# Designing a nanobody against a Barwin domain-containing protein

This site on a Barwin domain-containing protein poses a mixed chemical problem: aromatic and aliphatic side chains lie among charges of both signs and glycine-containing loops. A binder must cover the greasy parts while finding partners for the polar groups it takes away from water.

Target sequence: MSSSLGFYTLFTTLAAFFFALTLAAPTSELRTRDFGGKATYFAVGLGSCGQQNVDSDYIVALNPSTYAGGAHCGKQLRITGKASGASATATVRDKCPGCGPGDLDMSPSLFSHFEPLEKGTFQVEWKFL

Starting nanobody: EVQLVESGGGLVKPGGSLRLSCAASGFTFSRYAMAWFRQAPGKEREFVSAINAFGFTRYADSVKGRFTISRDNAKNSLYLQMNSLRAEDTAVYYCARGYRNSYYADESDYDYWGQGTLVTVSS

Modelled complex:
Amino acid sequence: MSSSLGFYTLFTTLAAFFFALTLAAPTSELRTRDFGGKATYFAVGLGSCGQQNVDSDYIVALNPSTYAGGAHCGKQLRITGKASGASATATVRDKCPGCGPGDLDMSPSLFSHFEPLEKGTFQVEWKFL
Amino acid sequence: EVQLVESGGGLVKPGGSLRLSCAASGFTFSRYAMAWFRQAPGKEREFVSAINAFGFTRYADSVKGRFTISRDNAKNSLYLQMNSLRAEDTAVYYCARGYRNSYYADESDYDYWGQGTLVTVSS
């Protein structure tokens, strides 16, 4: 009489390990086109989009390549301050010739929604709506 | 074209006063932060003071309480009133235009510079 008992303990631990690997998927927000950079603020007036605005409006100026000759004038952004976690919606109204990619130059009221004006700058993430 | 022209430098005794001026042209002056930097012989250029379009100011610790920055948007002019001058204030003083309204102490944030005006504090 031949008795052969196999050891099957390894297979059950692998099954449990595979079940634990299904917990998380990245959110869809991580796959959308997001921009990031520094925010500053400026004295608002007649902008490159041709609209007269005032400092109390929620507007931004974009770097030249993203401004794209006015192609995005009137479009809205969703903006999040990286330190504060605050968010706001603002409208493209101007070009910021000195801005780098992802930077936003804000109306003073928009900036102050995130940080005191004395701070002068802070980090943002943002996207077109 | 952007131009910045400093004036008002000269020889002054310790404890004396000078007022520097910077005439700006070629851009909408009232929209930009402006600054003064200085460079003593053999030293790196260093921040002195800045003023943004909204009148917020910054000063280097070494000049705070002795120097006052101001601007006149109607005259497109930036000023530095220097009081209680010391020998260590001897330098070439430069007017600089900021990145829009940013008014930091880092000279990399300034895109146009004047030719400078010499201030000599000597007895």
């Amino acid at each position: 009489m031949s008795s052969s008992l196999g050891f099957y303990t390894l297979f059950t631990t692998l099954a449990a390990f595979f079940f634990a690997l299904t917990l998380a998927a990245p959110t869809s927000e991580l796959r959308t086109r997001d921009f990031g950079g520094k925010a500053t603020y400026f004295a608002v007036g007649l902008g490159s989009c041709g609209q007269q605005n005032v400092d109390s409006d929620y507007i931004v100026a974009l770097n030249p390549s993203t401004y794209a000759g006015g192609a995005h004038c009137g479009k809205q952004l969703r903006i999040t301050g990286k330190a504060s976690g605050a968010s706001a919606t603002a409208t493209v109204r101007d070009k910021c010739p000195g801005c780098g990619p992802g930077d936003l130059d804000m109306s003073p009221s928009l900036f102050s929604h995130f940080e005191p004006l004395e701070k002068g700058t802070f980090q943002v993430e943002w996207k077109f709506l | 074209e952007v131009q910045l022209v400093e004036s008002g430098g000269g020889l002054v005794k310790p404890g004396g006063s000078l007022r520097l001026s910077c005439a700006a042209s070629g851009f909408t002056f009232s929209r930009y932060a402006m600054a003064w930097f200085r460079q003593a012989p053999g030293k790196e250029r260093e921040f002195v003071s800045a003023i943004n379009a909204f009148g917020f100011t910054r000063y280097a610790d070494s000049v705070k309480g002795r120097f006052t920055i101001s601007r006149d948007n109607a005259k497109n002019s930036l000023y530095l009133q220097m009081n209680s001058l010391r020998a260590e204030d001897t330098a070439v003083y430069y007017c600089a235009r900021g990145y829009r309204n940013s008014y930091y102490a880092d000279e990399s944030d300034y895109d146009y510079w004047g030719q400078g005006t010499l201030v000599t504090v000597s007895s």

All structures and binding effects here are computed, and none was measured experimentally. Residues are numbered sequentially along each chain, without an antibody numbering scheme. Each candidate makes swaps in the nanobody's binding loops (CDR1 to CDR3) and is compared with the template, the best design so far.

1. What does Y99E/N101V do in CDR3? Prediction: it binds worse. In the template, binder Tyr99 hydrogen-bonds to target Asp103, while binder Asn101 rests against target Tyr41 and bonds to its backbone. Glutamate might repel the aspartate, and valine has no polar side chain to offer. The candidate cannot be placed reliably, however, and neither swap can be blamed alone.

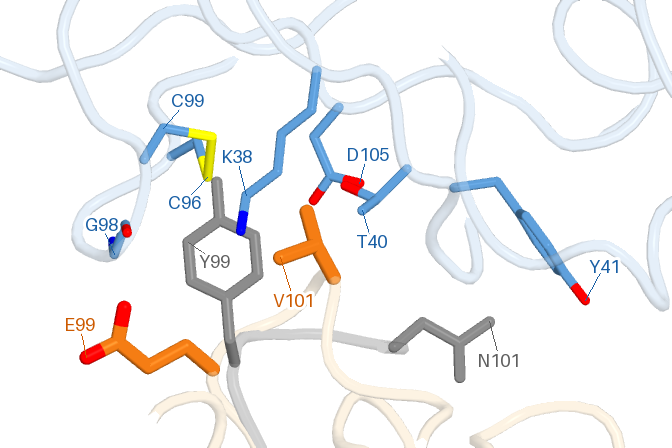
Y99E/N101V laid onto the template's pose near target Tyr41 and Gly98, with old side chains gray, new ones orange and target residues blue. The close-ups each come from a single predicted structure, whose polar contacts are dashed; a bond that most other predictions lack is treated as absent in the text.

2. What about Y99W alone? Prediction: affinity is lower. Tryptophan keeps this CDR3 position aromatic but replaces the phenol that reached target Asp103 with a larger double ring. That bulk may fit poorly, though there is no dependable pose to confirm it.

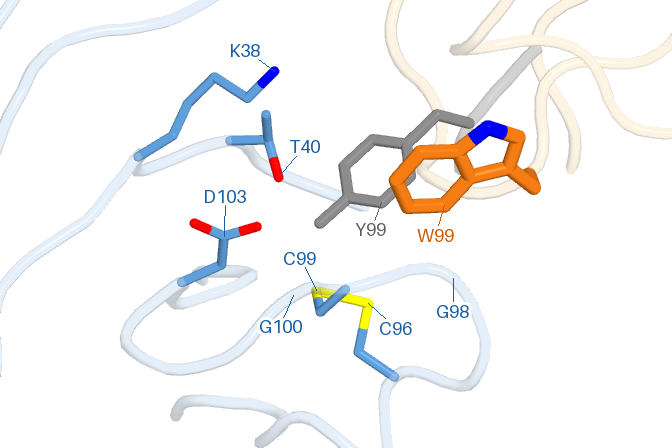
Y99W beside target Cys96, Gly98 and Asp103.

3. How does the CDR3 pair S102G/Y103E fare? Prediction: binding is stronger, and both swaps enter the template. Binder Ser102 had no consistent contact, whereas glycine grazes target Thr40, Gly120 and Thr121. Binder Tyr103 bonded to the backbone of target Glu118; glutamate instead lies against target Lys38 and Thr121. Binder Arg31 gains a hydrogen bond to the backbone of target Ala43, and binder Asn101 pairs backbones with target Tyr41. Glycine's flexibility and an acid beside lysine may together settle the loop, although binder Arg100 now approaches that lysine's like charge.

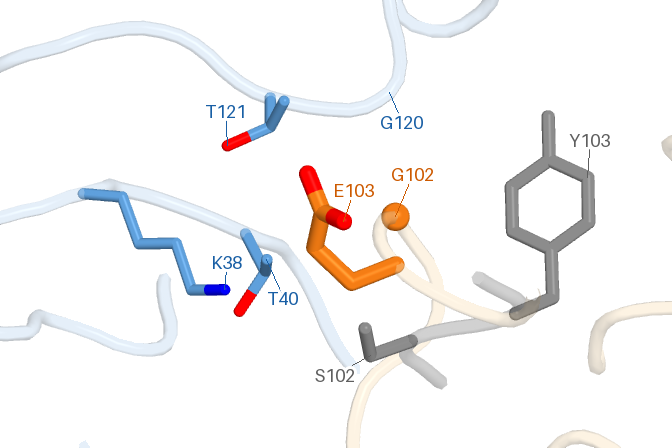
S102G/Y103E near target Lys38, Thr40 and Thr121, with the old binder laid onto the new pose.

4. What follows from F54K/N101F? Prediction: it binds far worse. Binder Phe54, in CDR2, nestles against target Tyr41, Phe42, Ala43 and Pro108. Lysine would bring a charge into that hydrophobic patch, while phenylalanine at binder position 101 could crowd the backbone pairing with target Tyr41. Both are inferences, since no reliable pose emerges.

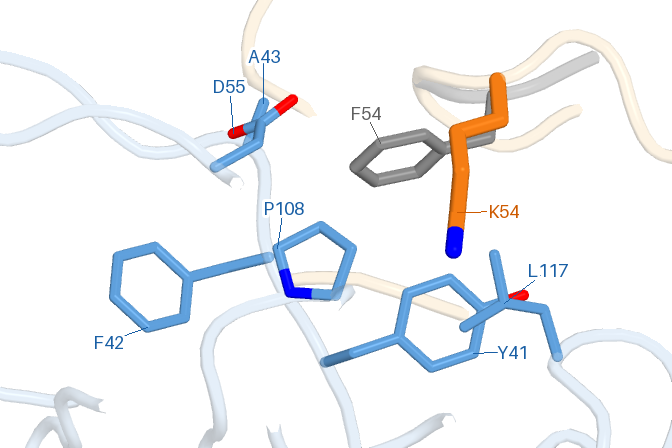
F54K laid onto the template's pose near target Tyr41, Phe42 and Pro108.

5. How does N101T compare? Prediction: affinity is about unchanged, and the template keeps asparagine. Threonine still touches target Tyr41 and hydrogen-bonds to its backbone, though the backbone-to-backbone bond disappears. Binder Phe54 gains contact with target Asp55, while binder Tyr99 leaves target Cys96. Another small polar residue apparently serves at this CDR3 position.

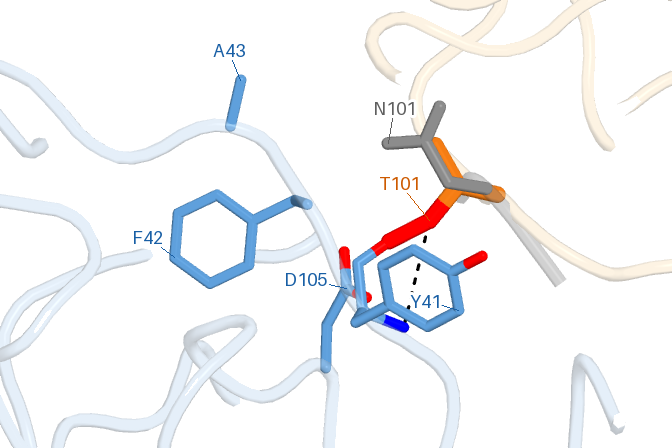
N101T beside target Tyr41, Phe42 and Asp105.

6. What is the effect of R31K/G102S? Prediction: binding is much weaker. Binder Arg31, in CDR1, lies against target Ala43 and bonds to its backbone. Lysine keeps the charge but lacks arginine's flat, hydrogen-bonding head, and restoring serine at binder position 102 may restrict CDR3. The candidate's placement is uncertain, and the effects cannot be separated.

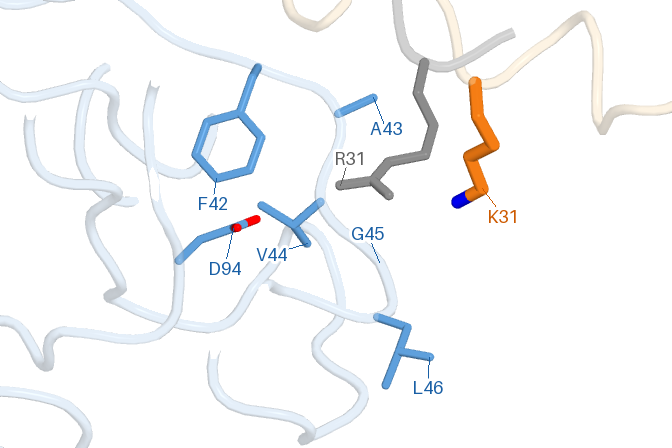
R31K beside target Ala43, Val44 and Gly45.

7. What happens with F54M/N101D? Prediction: affinity is far lower. Methionine stays hydrophobic but gives up the binder ring that met target Tyr41 and Phe42. Aspartate resembles asparagine, yet its charged side chain cannot donate a hydrogen bond to the target backbone. Either could matter; no trustworthy pose settles which.

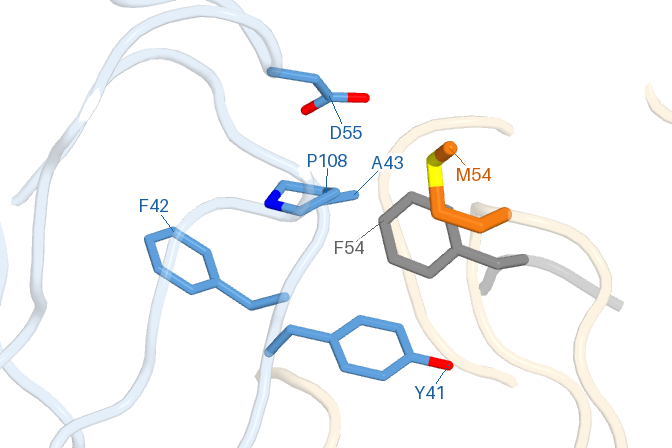
F54M beside target Tyr41, Phe42 and Pro108.

8. What does R100T/D109R do in CDR3? Prediction: it binds better and becomes the template. Binder Arg100 lay along target Thr40, Cys96, Gly98 and Cys99, bonding to the Gly98 backbone and forming a salt bridge with target Asp103. Binder Arg109 takes over both polar links, where aspartate had only skimmed target Lys38, though it too sits near that positive charge. Binder Thr100 hydrogen-bonds to target Thr40, Asp105 and the Tyr41 backbone, and binder Arg31 adds a bond to the backbone of target Val44. The swaps seem to cooperate, with the relocated arginine making room for a compact polar residue.

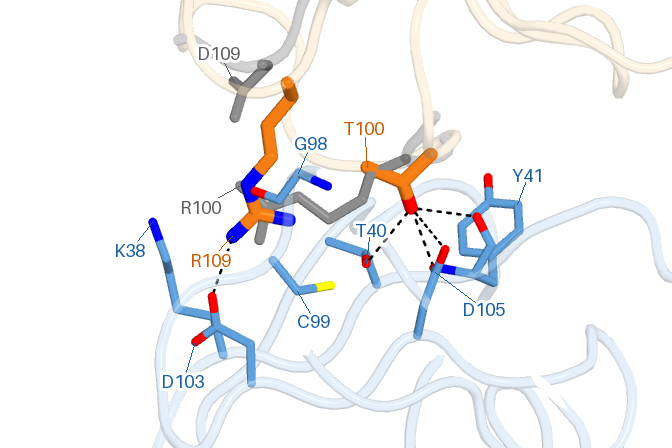
R100T/D109R among target Thr40, Gly98, Asp103 and Asp105.

9. How does R31M/F56K fare? Prediction: it binds much worse. Methionine's side chain cannot donate hydrogen bonds as binder Arg31 can to the backbone of target Ala43 and Val44. In CDR2, lysine replaces the Phe56 ring that covered target Leu117 and Glu118. Each swap plausibly mismatches its surroundings, but the new contacts cannot be modelled with confidence.

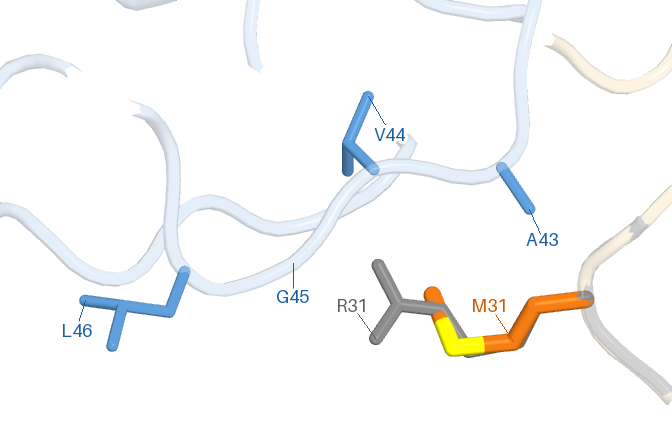
R31M laid onto the template's pose near target Ala43 and Val44.

10. What comes of F54V/R58E in CDR2? Prediction: binding is far weaker. The nanobody adopts a different pose, with its Val54 against target Cys96 and Gly98, away from the aromatic patch. Binder Arg58 had bonded to the backbone of target Glu118, whereas glutamate finds no lasting partner. Reduced hydrophobic coverage and repulsion between acids could both contribute.

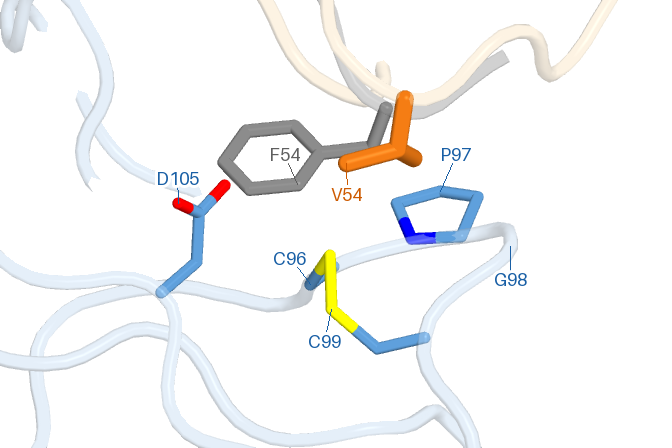
F54V near target Cys96 and Gly98, with the old binder laid onto the new pose.

11. What about A105Y in CDR3? Prediction: affinity is higher, so the swap is carried forward. Neither alanine nor tyrosine consistently touches the target. Binder Thr100 loses its hydrogen bonds to target Thr40, Tyr41 and Asp105, and comes to rest against Asp105. These contacts do not explain the gain.

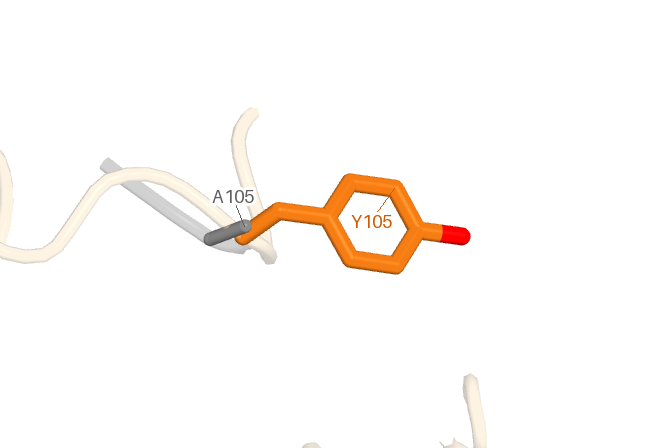
A105Y, with no target residue near enough to draw.

12. How does N101P/G102N compare? Prediction: it binds far worse. Binder Asn101 pairs backbones with target Tyr41, while binder Gly102 brushes the neighbouring surface. Proline lacks a backbone NH, and asparagine adds bulk where glycine had none. Together they may distort this stretch of CDR3, though the resulting pose is unresolved.

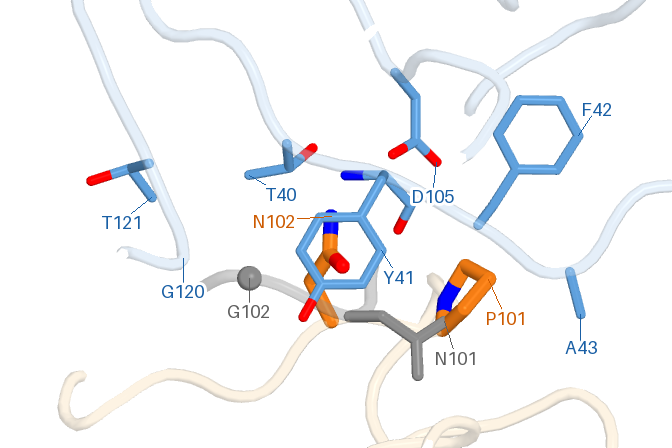
N101P/G102N laid onto the template's pose near target Thr40, Tyr41 and Gly120.

13. What is the effect of R58K/R109K? Prediction: binding is weaker. Binder position 58 loses its bond to target Glu118. Binder position 109 loses its links to target Gly98 and Asp103 but remains near the like charge of target Lys38. Binder Tyr99 also parts from target Pro97, and binder Thr100 from target Thr40 and Asp105. Since charge is conserved, arginine's reach and bonding geometry probably matter at one or both positions.

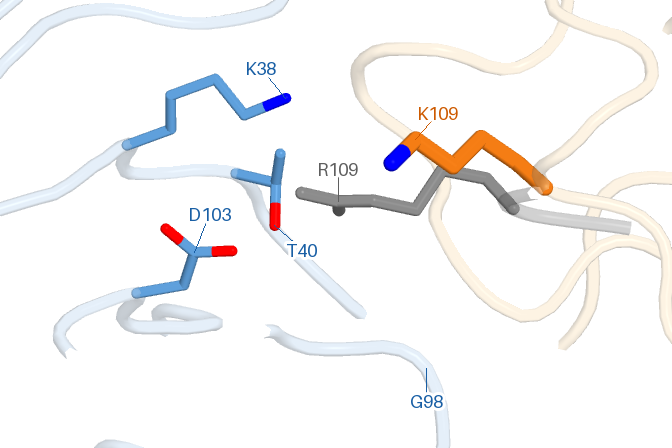
R109K beside target Lys38, Gly98 and Asp103.

14. What happens with T100Q/G102F in CDR3? Prediction: affinity is much lower. Glutamine only grazes target Thr40 and Asp105, where threonine sat closely. Phenylalanine presses against target Thr40 and Thr121, which glycine merely brushed, but binder Asn101 loses target Tyr41 and binder Arg109 loses its salt bridge. The larger side chains may prop the loop away from the surface.

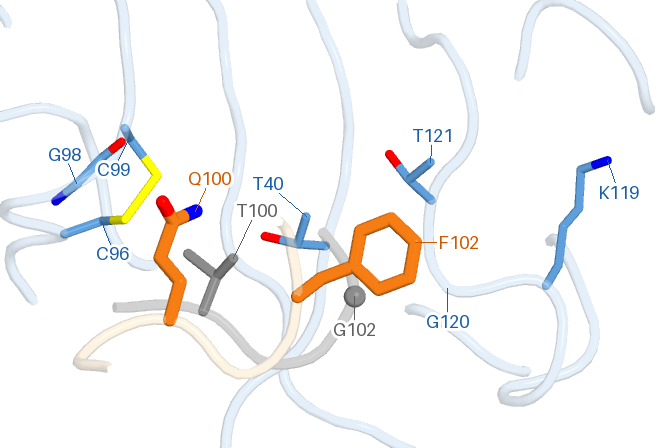
T100Q/G102F near target Thr40, Gly120 and Thr121.

15. What follows from A33L/Y99F? Prediction: it binds better, and both swaps are kept. Binder position 33, in CDR1, has no steady target partner before or after. Binder Phe99 retains tyrosine's contact with target Gly98 but not Pro97. Binder Thr100 leaves target Asp105, and binder Arg109 loses its salt bridge to target Asp103. The contacts leave the improvement unexplained, and neither swap earns sole credit.

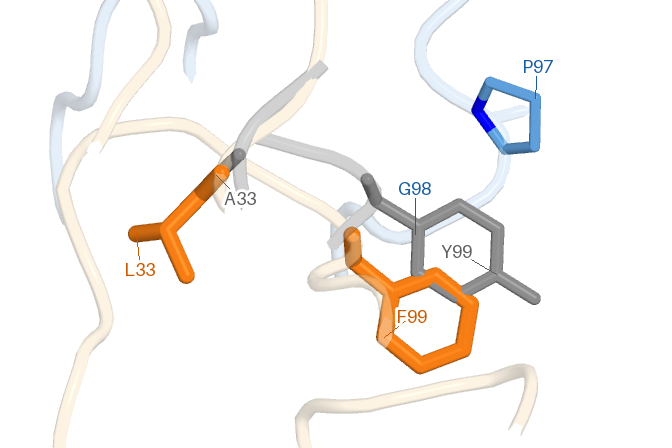
A33L/Y99F with target Pro97 and Gly98.

Candidate 15 is the best overall and is predicted to bind far better than the start, with a confidently modelled interface. It carries A33L/Y99F/R100T/S102G/Y103E/A105Y/D109R.

Final nanobody: EVQLVESGGGLVKPGGSLRLSCAASGFTFSRYLMAWFRQAPGKEREFVSAINAFGFTRYADSVKGRFTISRDNAKNSLYLQMNSLRAEDTAVYYCARGFTNGEYYDESRYDYWGQGTLVTVSS

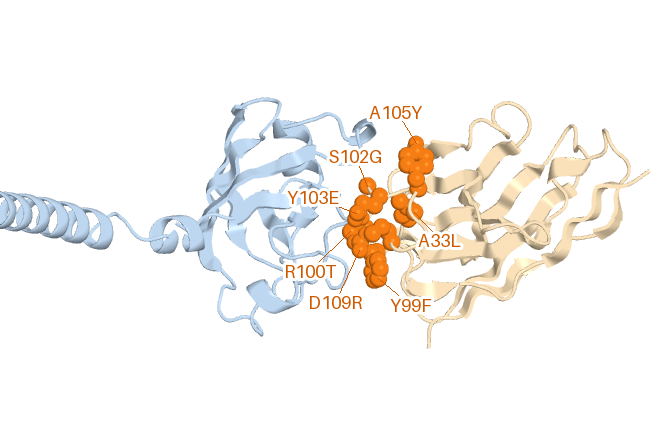
The final complex, with the target pale blue, the binder pale orange and side chains that differ from the start as orange spheres.

What does this target want from a binder? The predictions favor phenylalanine at binder positions 54 and 56, the first covering target Tyr41, Phe42, Ala43 and Pro108, the second target Leu117 and Glu118. They favor arginine at binder positions 31, 58 and 109, bonding to the target backbone at Ala43, Glu118 and Gly98 respectively. These preferences rest on paired swaps, so their individual weights are uncertain.

In the binder's CDR3, the favored pattern is a single aromatic ring at 99, small polar residues at 100 and 101, glycine at 102, and glutamate at 103, which ends up salt-bridged to target Lys38. Binder Tyr105 improves predicted binding without steady contact. The predictions discourage tryptophan at 99, bulk or proline across 100 to 102, loss of the CDR2 rings, and treating lysine as interchangeable with arginine.